# Shaping an antibody against bacterial glutaredoxin

The target is a bacterial glutaredoxin: MKVLIYTKDNCIWCDRAKILLDSKKISYNEIDLSDDSERLKFYEKIGDNVKTVPQVFIDDKRIGGFQDLKVFLDE

The starting binder is an antibody Fv, a pair of heavy and light variable domains: VH: EVQLVQSGAEVKKPGSSVKVSCKASGGNFLLALISWVRQAPGQGLEWMGVILLLLGTTNYAQKFQGRVTITADESTSTAYMELSSLRSEDTAVYYCARQGLFGFDFDYWGQGTLVTVSS VL: NFMLTQPHSVSESPGKTVTISCTRSSGSIGSIWVQWYQQRPGSAPTTVIYEDNKRPSGVPDRFSGSIDSSSNSASLTISGLKTEDEADYYCQSHDGITQQEVFGGGTKLTVL

The two are predicted to dock like this:
């Protein structure tokens, strides 16, 4: 399972998503979007009206944010 | 069992500050979020802010930005909420509440702390 | 932030069913989970519904939650109403853009 998480600084739910992955013993790579311009480019690229971090990808498929990650891991 | 025990009621003058404590016992508090929620007499619940105890990361409601400071002491499993520049409309019961370990719900609440601001 | 709007009060007789609505002002109600809390006078709130429709242990199955995308609202339904259900009820949801929690204005349930 290949997990990639997009985050920023001062993001409590980004931290919580990483804690959730750690609690399940799942390794992940993190891409820091703390820079506003890079984060806005990311939102434009993703589309689908995505305007939040965290954003989680599993095996190159976007799962979504924290709630979507929890739903995915509960399956 | 998880318990949240808050400090006692306080009477404050306008312009002063109040610091309310919330001591947690039972359960894994480092992974949980502790929020502060207040309720003025006869009014609804108002979310003030949150802290992640493990990392000390905070987020505050815009209304309280600049007046509220939420902190924690990991060694005593205690969260604190300090509200400065008190006014009469800050008279309320102040609750601490835990958000569920991996959810958005407030699954445990402290007993509440009445803060009365009067001249 | 979006707002969550609840009726100010509802009332019904014991044994009957009530539904308390929670309407979201902007963005989809279905985009993020809705929670419901019961607050009796002089007490702290307690959770009766989380994750739209789940009950914590100890909450009777006569409490149920639902989402209606067409009206952009959540509902708390209490069947077999008991006098002990007389309380204030609050919905709550998370704003992912600001990372803030939003409560509804609250609904006073009176059991006649």
């Amino acid at each position: 399972m290949k997990v990639l998480i997009y985050t920023k600084d001062n993001c409590i739910w980004c931290d919580r998503a990483k804690i959730l992955l750690d609690s399940k013993k799942i390794s992940y790579n993190e891409i820091d979007l703390s820079d506003d311009s890079e984060r806005l480019k990311f939102y434009e690229k993703i589309g689908d009206n995505v305007k939040t971090v965290p954003q989680v990808f599993i095996d190159d498929k976007r799962i979504g944010g924290f709630q979507d990650l929890k739903v995915f891991l509960d399956e | 069992e998880v318990q949240l025990v808050q400090s006692g009621a306080e009477v404050k003058k306008p312009g002063s500050s109040v610091k309310v404590s919330c001591k947690a016992s039972g359960g894994n508090f480092l992974l949980a979020l502790i929020s502060w929620v207040r309720q003025a007499p006869g009014q609804g619940l108002e979310w003030m802010g949150v802290i992640l105890l493990l990392l000390g990361t905070t987020n505050y409601a815009q209304k309280f930005q600049g007046r509220v400071t939420i902190t924690a002491d990991e060694s005593t499993s205690t969260a604190y909420m300090e509200l400065s520049s008190l006014r009469s409309e800050d008279t309320a019961v102040y609750y601490c509440a835990r958000q569920g370990l991996f959810g958005f719900d407030f699954d445990y609440w402290g007993q509440g702390t009445l803060v009365t601001v009067s001249s | 932030n979006f707002m969550l709007t609840q009726p100010h009060s509802v009332s019904e007789s014991p044994g009957k069913t009530v539904t308390i609505s929670c309407t979201r002002s902007s963005g989809s109600i279905g985009s993020i989970w809705v929670q419901w809390y019961q607050q009796r006078p002089g007490s702290a709130p307690t959770t009766v519904i989380y994750e739209d429709n789940k009950r914590p242990s100890g909450v009777p199955d006569r409490f149920s939650g639902s989402i209606d995308s067409s009206s952009n609202s959540a509902s708390l339904t209490i069947s077999g109403l008991k006098t002990e259900d007389e309380a204030d009820y609050y919905c709550q949801s998370h704003d992912g853009i600001t990372q803030q929690e939003v409560f509804g204005g609250g609904t006073k349930l009176t059991v006649l």

The site is mostly helical. One stretch of the target presents Ile12, Trp13, Asp15, Arg16 and Ile19, another presents Gln67, Lys70 and Val71, and a loop adds Thr52 and Val53. Antibody residues are labelled heavy or light throughout, and the rest belong to the target. Numbering runs sequentially along each chain.

All structures and binding effects here are computed predictions, and experiments might disagree. Each mutant is built on and compared with the incumbent, the best design so far.

## The light chain, Gln67 and Trp13

The first mutant is light S31A/G96A. The serine only grazes Gln67, as the glycine does Thr52. Predicted affinity increases, and this becomes the incumbent. Both alanines remain peripheral, while heavy Phe104 gains contact with Phe66 and light Ile32 leaves Gln67. A subtle change in loop shape may be responsible, but neither substitution can be credited alone.

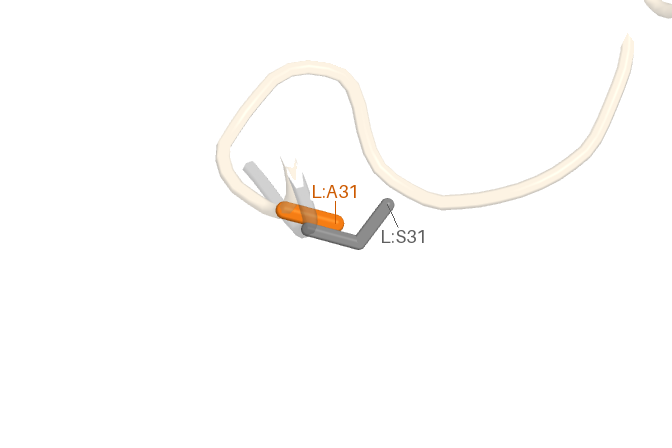
Light S31A has no target residue near enough to draw; the close-ups show old side chains in gray, new ones in orange and target residues in blue. Only one of the repeated predictions is pictured each time, with dashes for its possible hydrogen bonds; the discussion ignores those that don't recur across predictions.

Next, heavy V50Y/T58L joins light Q99F. Both heavy residues brush Ile12, while light Gln99 lies against Trp13 and hydrogen-bonds to the backbone of Ile12, Trp13 and Val53. The combination decreases predicted affinity and is dropped. Heavy Tyr50 meets Ile12 more fully, and light Phe99 touches Lys8, Cys11 and Trp13. A phenyl ring cannot replace an amide's hydrogen bonds, however, which may outweigh the added packing.

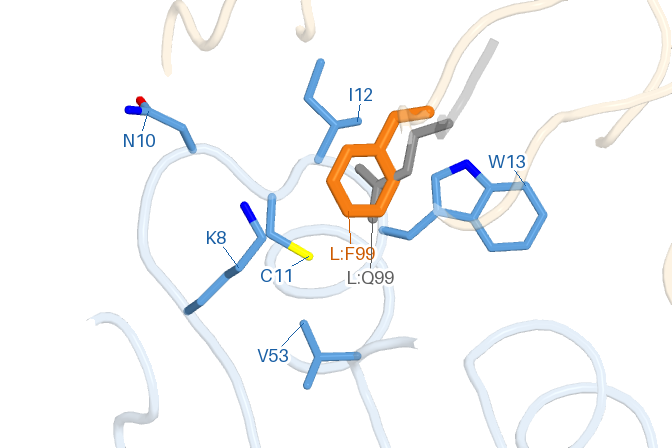
Light Q99F with target Lys8, Cys11, Ile12, Trp13 and Val53.

Heavy F104W with light I97S/Q99I alters a ring resting on Trp13, Phe66 and Gln67, an isoleucine against Thr52, and the same backbone-binding glutamine. Predicted affinity decreases sharply, so the incumbent stays. Heavy Trp104 keeps the ring's partners, but light Ser97 and light Ile99 hardly reach the target. The missing glutamine hydrogen bonds are again a plausible cost, though the other substitutions may contribute.

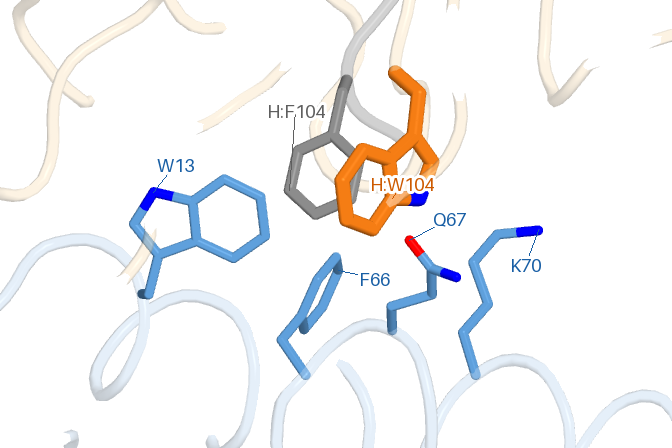
Heavy F104W among target Trp13, Phe66, Gln67 and Lys70.

## The heavy chain at Asp15 and Arg16

Heavy T57R replaces a threonine in the CDR-H2 loop that sits against Asn10 and Ile12. The result is a large increase in predicted affinity, and the substitution is carried forward. Arginine retains both contacts, lies along Asp15 and forms a salt bridge with it. Its long side chain probably suits this spot because the stem can cover Ile12 while the positive tip meets the carboxylate. Nearby, heavy Leu54 takes over from heavy Leu31 at Ile19.

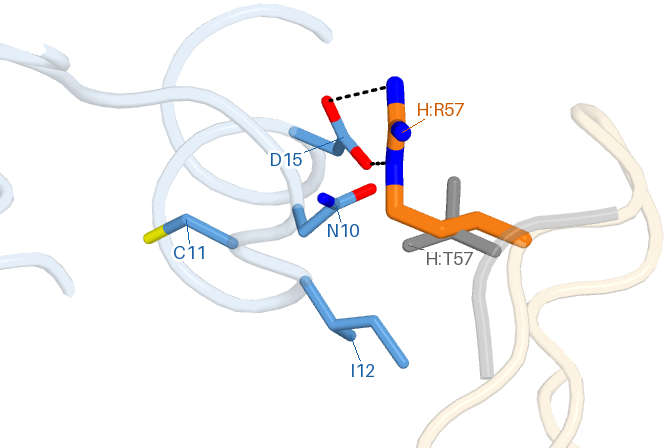
Heavy T57R beside target Asn10, Cys11, Ile12 and Asp15.

In CDR-H1, heavy L33W enlarges a leucine that leans on Arg16. Predicted affinity decreases steeply, and the leucine stays. The mutant cannot be placed reliably on the target, so its contacts are unknown. One possibility is that the indole needs more room than this position offers.

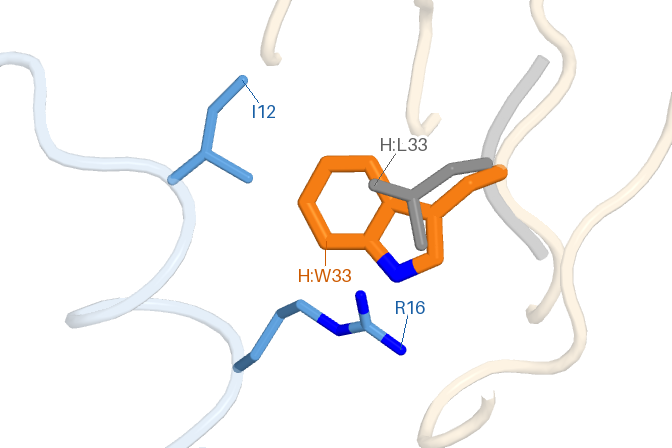
Heavy L33W with target Ile12 and Arg16.

Heavy G103W adds a side chain to a CDR-H3 glycine whose backbone hydrogen-bonds to Arg16. This decreases predicted affinity and is not kept. The hydrogen bond survives, although heavy Phe104 loses touch with Lys70. Glycine permits backbone shapes that other residues find costly, so tryptophan may strain the loop.

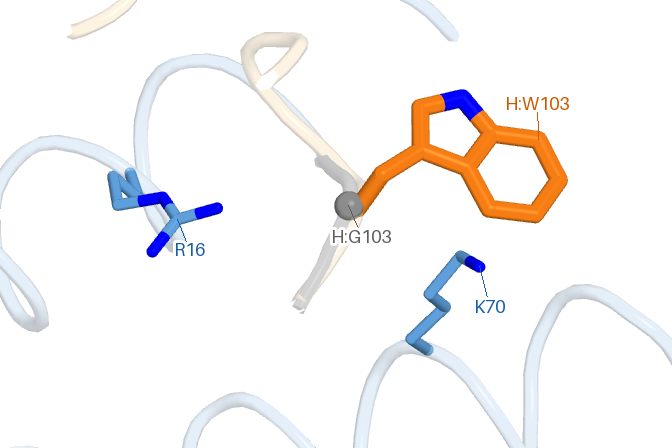
Heavy G103W near target Arg16 and Lys70.

Heavy L33K/F102L changes the leucine beside Arg16 and a phenylalanine spanning Ile19, Leu20, Ser23 and Phe66. A large decrease in predicted affinity leaves the incumbent in place. No dependable model of the complex emerges. Lysine could repel Arg16, and leucine could cover the largely hydrophobic patch less well than a ring, but both ideas rest on chemistry alone.

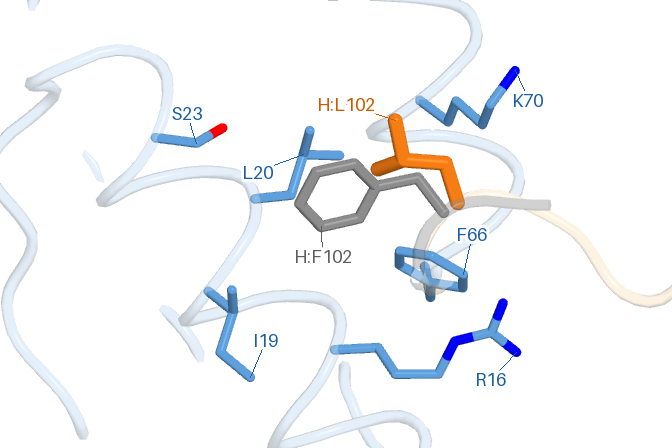
Heavy F102L, laid onto the earlier design's pose, with target Arg16, Ile19, Leu20, Ser23, Phe66 and Lys70.

## Both chains around Ile12 and Trp13

Heavy R57L comes with light I32F/I97P. The arginine contacts Asn10, Ile12 and Asp15, while light Ile32 now touches Trp13 and light Ile97 touches Lys51. Predicted affinity decreases greatly, and all three are discarded. Heavy Leu57 holds only Ile12, light Phe32 meets Gln67, and light Pro97 meets Thr52. Given the effect of heavy T57R alone, losing the salt bridge is likely part of the cost.

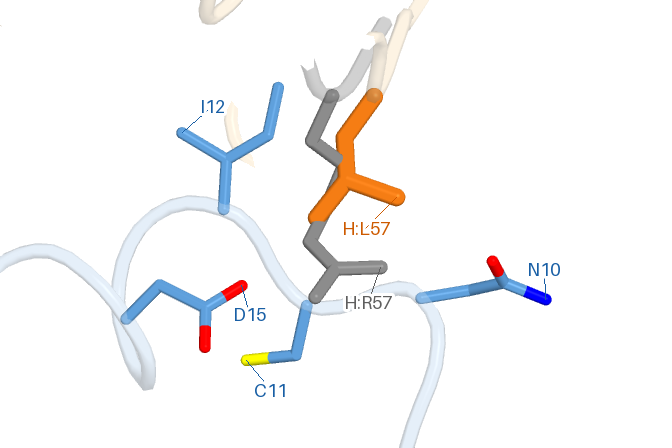
Heavy R57L beside target Asn10, Cys11, Ile12 and Asp15.

Another mutant combines heavy L101W/F104H with light H94M. Heavy Leu101 touches Ile19 and hydrogen-bonds to Arg16 through its backbone. Heavy Phe104 contacts Trp13, Phe66, Gln67 and Lys70, and light His94 also rests on Trp13. Predicted affinity falls far below the incumbent's, so none is retained. The binding arrangement is too uncertain to interpret, although a smaller, more polar ring at heavy 104 might fit the aromatic neighbors poorly.

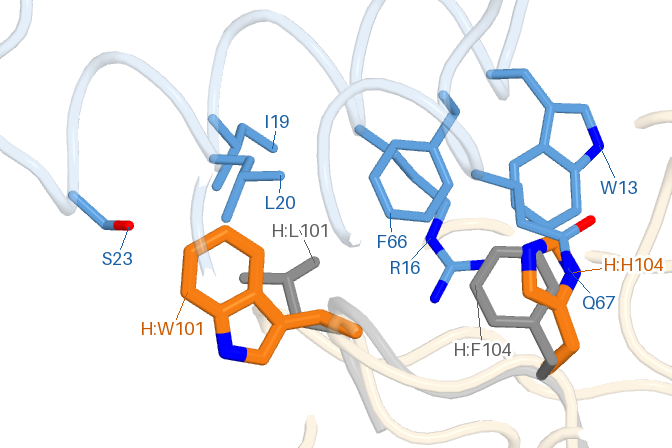
Heavy L101W/F104H with target Trp13, Arg16, Ile19, Phe66 and Gln67.

Heavy L52F with light I97L replaces a leucine against Asp15 and an isoleucine against Lys51. Here predicted affinity decreases, and the incumbent stands. Both new residues reach further: heavy Phe52 adds Ile12 and Ile19, and light Leu97 adds Thr52. Yet heavy Leu54 loses Ile19, and heavy Arg57 no longer lies closely along Asp15. The ring may be gaining its contacts at its neighbors' expense.

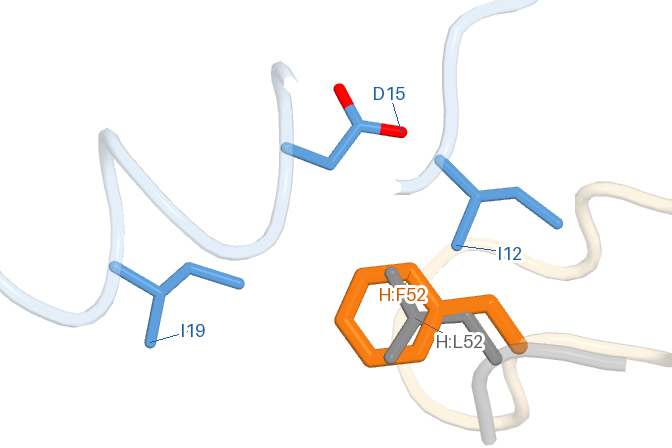
Heavy L52F with target Ile12, Asp15 and Ile19.

Heavy G100E is paired with light A31S/H94T. The glycine's backbone hydrogen-bonds to Arg16, the alanine skims Gln67, and the histidine lies against Trp13. Predicted affinity increases, and all three enter the incumbent, returning light 31 to serine. Light Thr94 still contacts Trp13, light Ser31 stays peripheral, and heavy Glu100 only grazes Arg16, with no salt bridge modelled.

Elsewhere, heavy Phe102 and light Trp33 gain contact with Lys70, and light Gln99 trades a hydrogen bond to the backbone of Asn10 for one to that of Trp13. The benefit may come from this resettling, but the contacts single out no substitution.

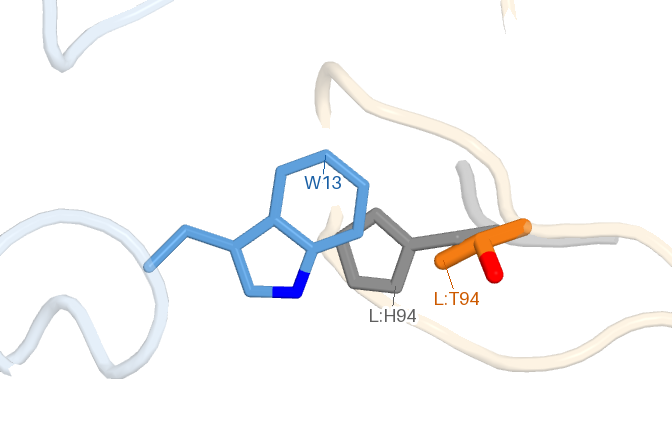
Light H94T next to target Trp13.

## The heavy loops along Ile19 and Leu20

Heavy L101Y changes a residue whose contact is now just its backbone hydrogen bond to Arg16. Predicted affinity decreases, so leucine remains. Tyrosine preserves the bond and adds packing against Arg16 and Ile19. These contacts do not explain the loss.

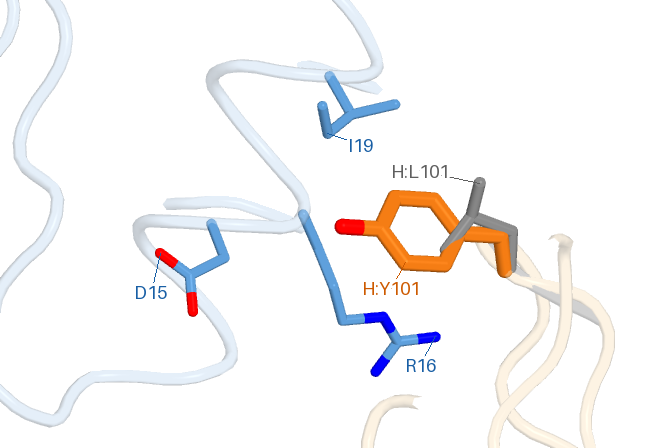
Heavy L101Y with target Asp15, Arg16 and Ile19.

Heavy L101V puts a smaller side chain on that same Arg16-bound backbone. Predicted affinity is essentially unchanged, and the incumbent is kept. Valine maintains the bond and touches Ile19, while heavy Phe102 loses Phe66 and Lys70. The position seems to contribute mainly through its backbone, accepting a modest aliphatic side chain more readily than an aromatic one.

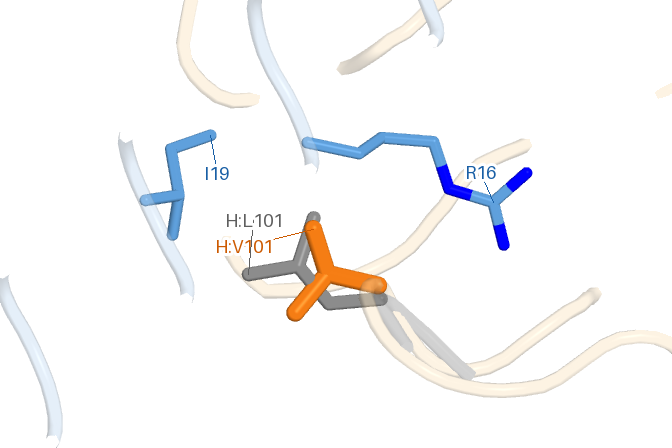
Heavy L101V with target Arg16 and Ile19.

Heavy L54I moves the branch point of a side chain resting on Ile19. Predicted affinity holds about level, and the substitution is not adopted. Isoleucine makes only glancing contact with Ile19, suggesting that close packing from this position matters little.

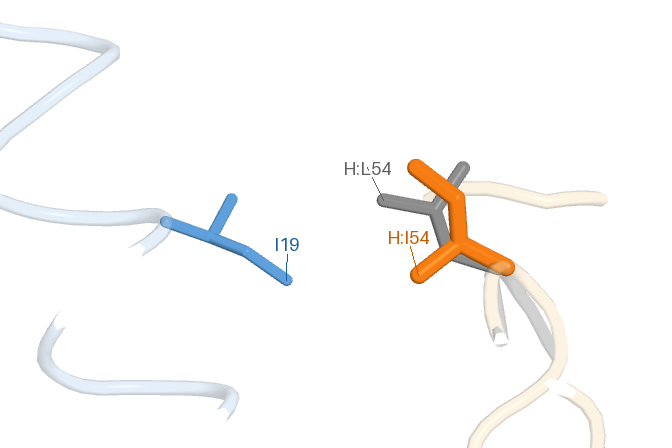
Heavy L54I beside target Ile19.

Heavy V50I/F102R/F104Y alters a valine at the edge of Ile12 and two rings. Heavy Phe102 covers Ile19, Leu20, Ser23, Phe66 and Lys70, and heavy Phe104 meets Trp13, Phe66 and Gln67. The decrease in predicted affinity is large, and the mutant is set aside.

Heavy Ile50 remains marginal, and heavy Tyr104 keeps its partners while adding a hydrogen bond to the Gln67 backbone. Heavy Arg102 touches Leu20 and hydrogen-bonds to Ser23, but gives up the rest of the patch and brings its positive charge near Lys24. Lost hydrophobic cover and repulsion are likely causes, though the arginine is not tested alone.

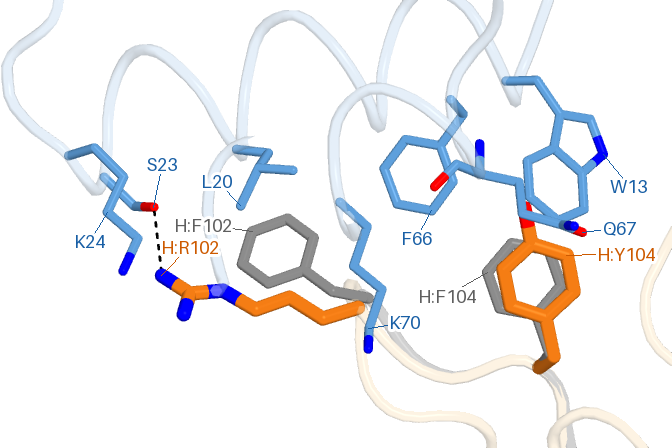
Heavy F102R/F104Y with target Trp13, Leu20, Ser23, Lys24, Phe66 and Gln67.

## The whole interface

The best design carries heavy T57R/G100E and light H94T/G96A, and its predicted affinity is far above that of the start: VH: EVQLVQSGAEVKKPGSSVKVSCKASGGNFLLALISWVRQAPGQGLEWMGVILLLLGRTNYAQKFQGRVTITADESTSTAYMELSSLRSEDTAVYYCARQELFGFDFDYWGQGTLVTVSS VL: NFMLTQPHSVSESPGKTVTISCTRSSGSIGSIWVQWYQQRPGSAPTTVIYEDNKRPSGVPDRFSGSIDSSSNSASLTISGLKTEDEADYYCQSTDAITQQEVFGGGTKLTVL

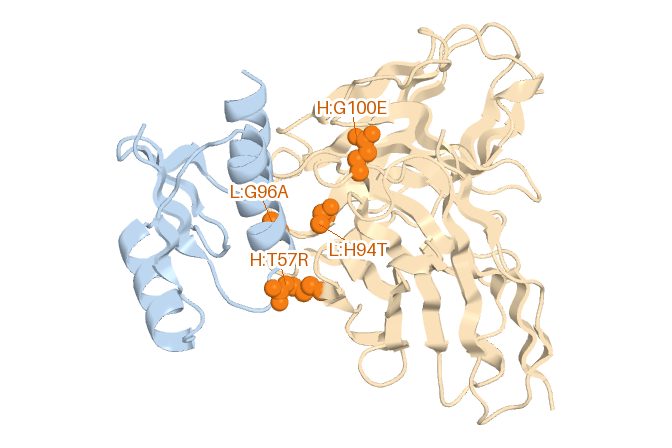
The final complex, with the target in pale blue, the binder in pale orange and side chains that differ from the start as orange spheres.

The predictions most clearly favor a long, positive side chain at heavy 57, where arginine pairs with Asp15. Around Arg16, they favor leucine at heavy 33 and backbone hydrogen bonds from CDR-H3, with leucine or valine at heavy 101 and glycine at heavy 103. Heavy 54 accepts leucine or isoleucine.

Less directly, the combined mutants point to phenylalanine at heavy 102 and 104 for the hydrophobic surface from Trp13 to Leu20 and Phe66, and to glutamine at light 99 for bonding to the target's backbone. Threonine at light 94 is enough to maintain contact with Trp13. Light Trp33 against Gln67 and the salt bridge from light Glu51 to Lys70 also feature in the model, but neither is varied.

The predictions argue against large aromatics at heavy 33, 101 and 103 and, more tentatively, against a ring at heavy 52, a nonpolar residue at light 99, or positive charge at heavy 33 or 102. They favor a binder that matches this target's charges and covers its hydrophobic surface without crowding the loops or giving up backbone hydrogen bonds.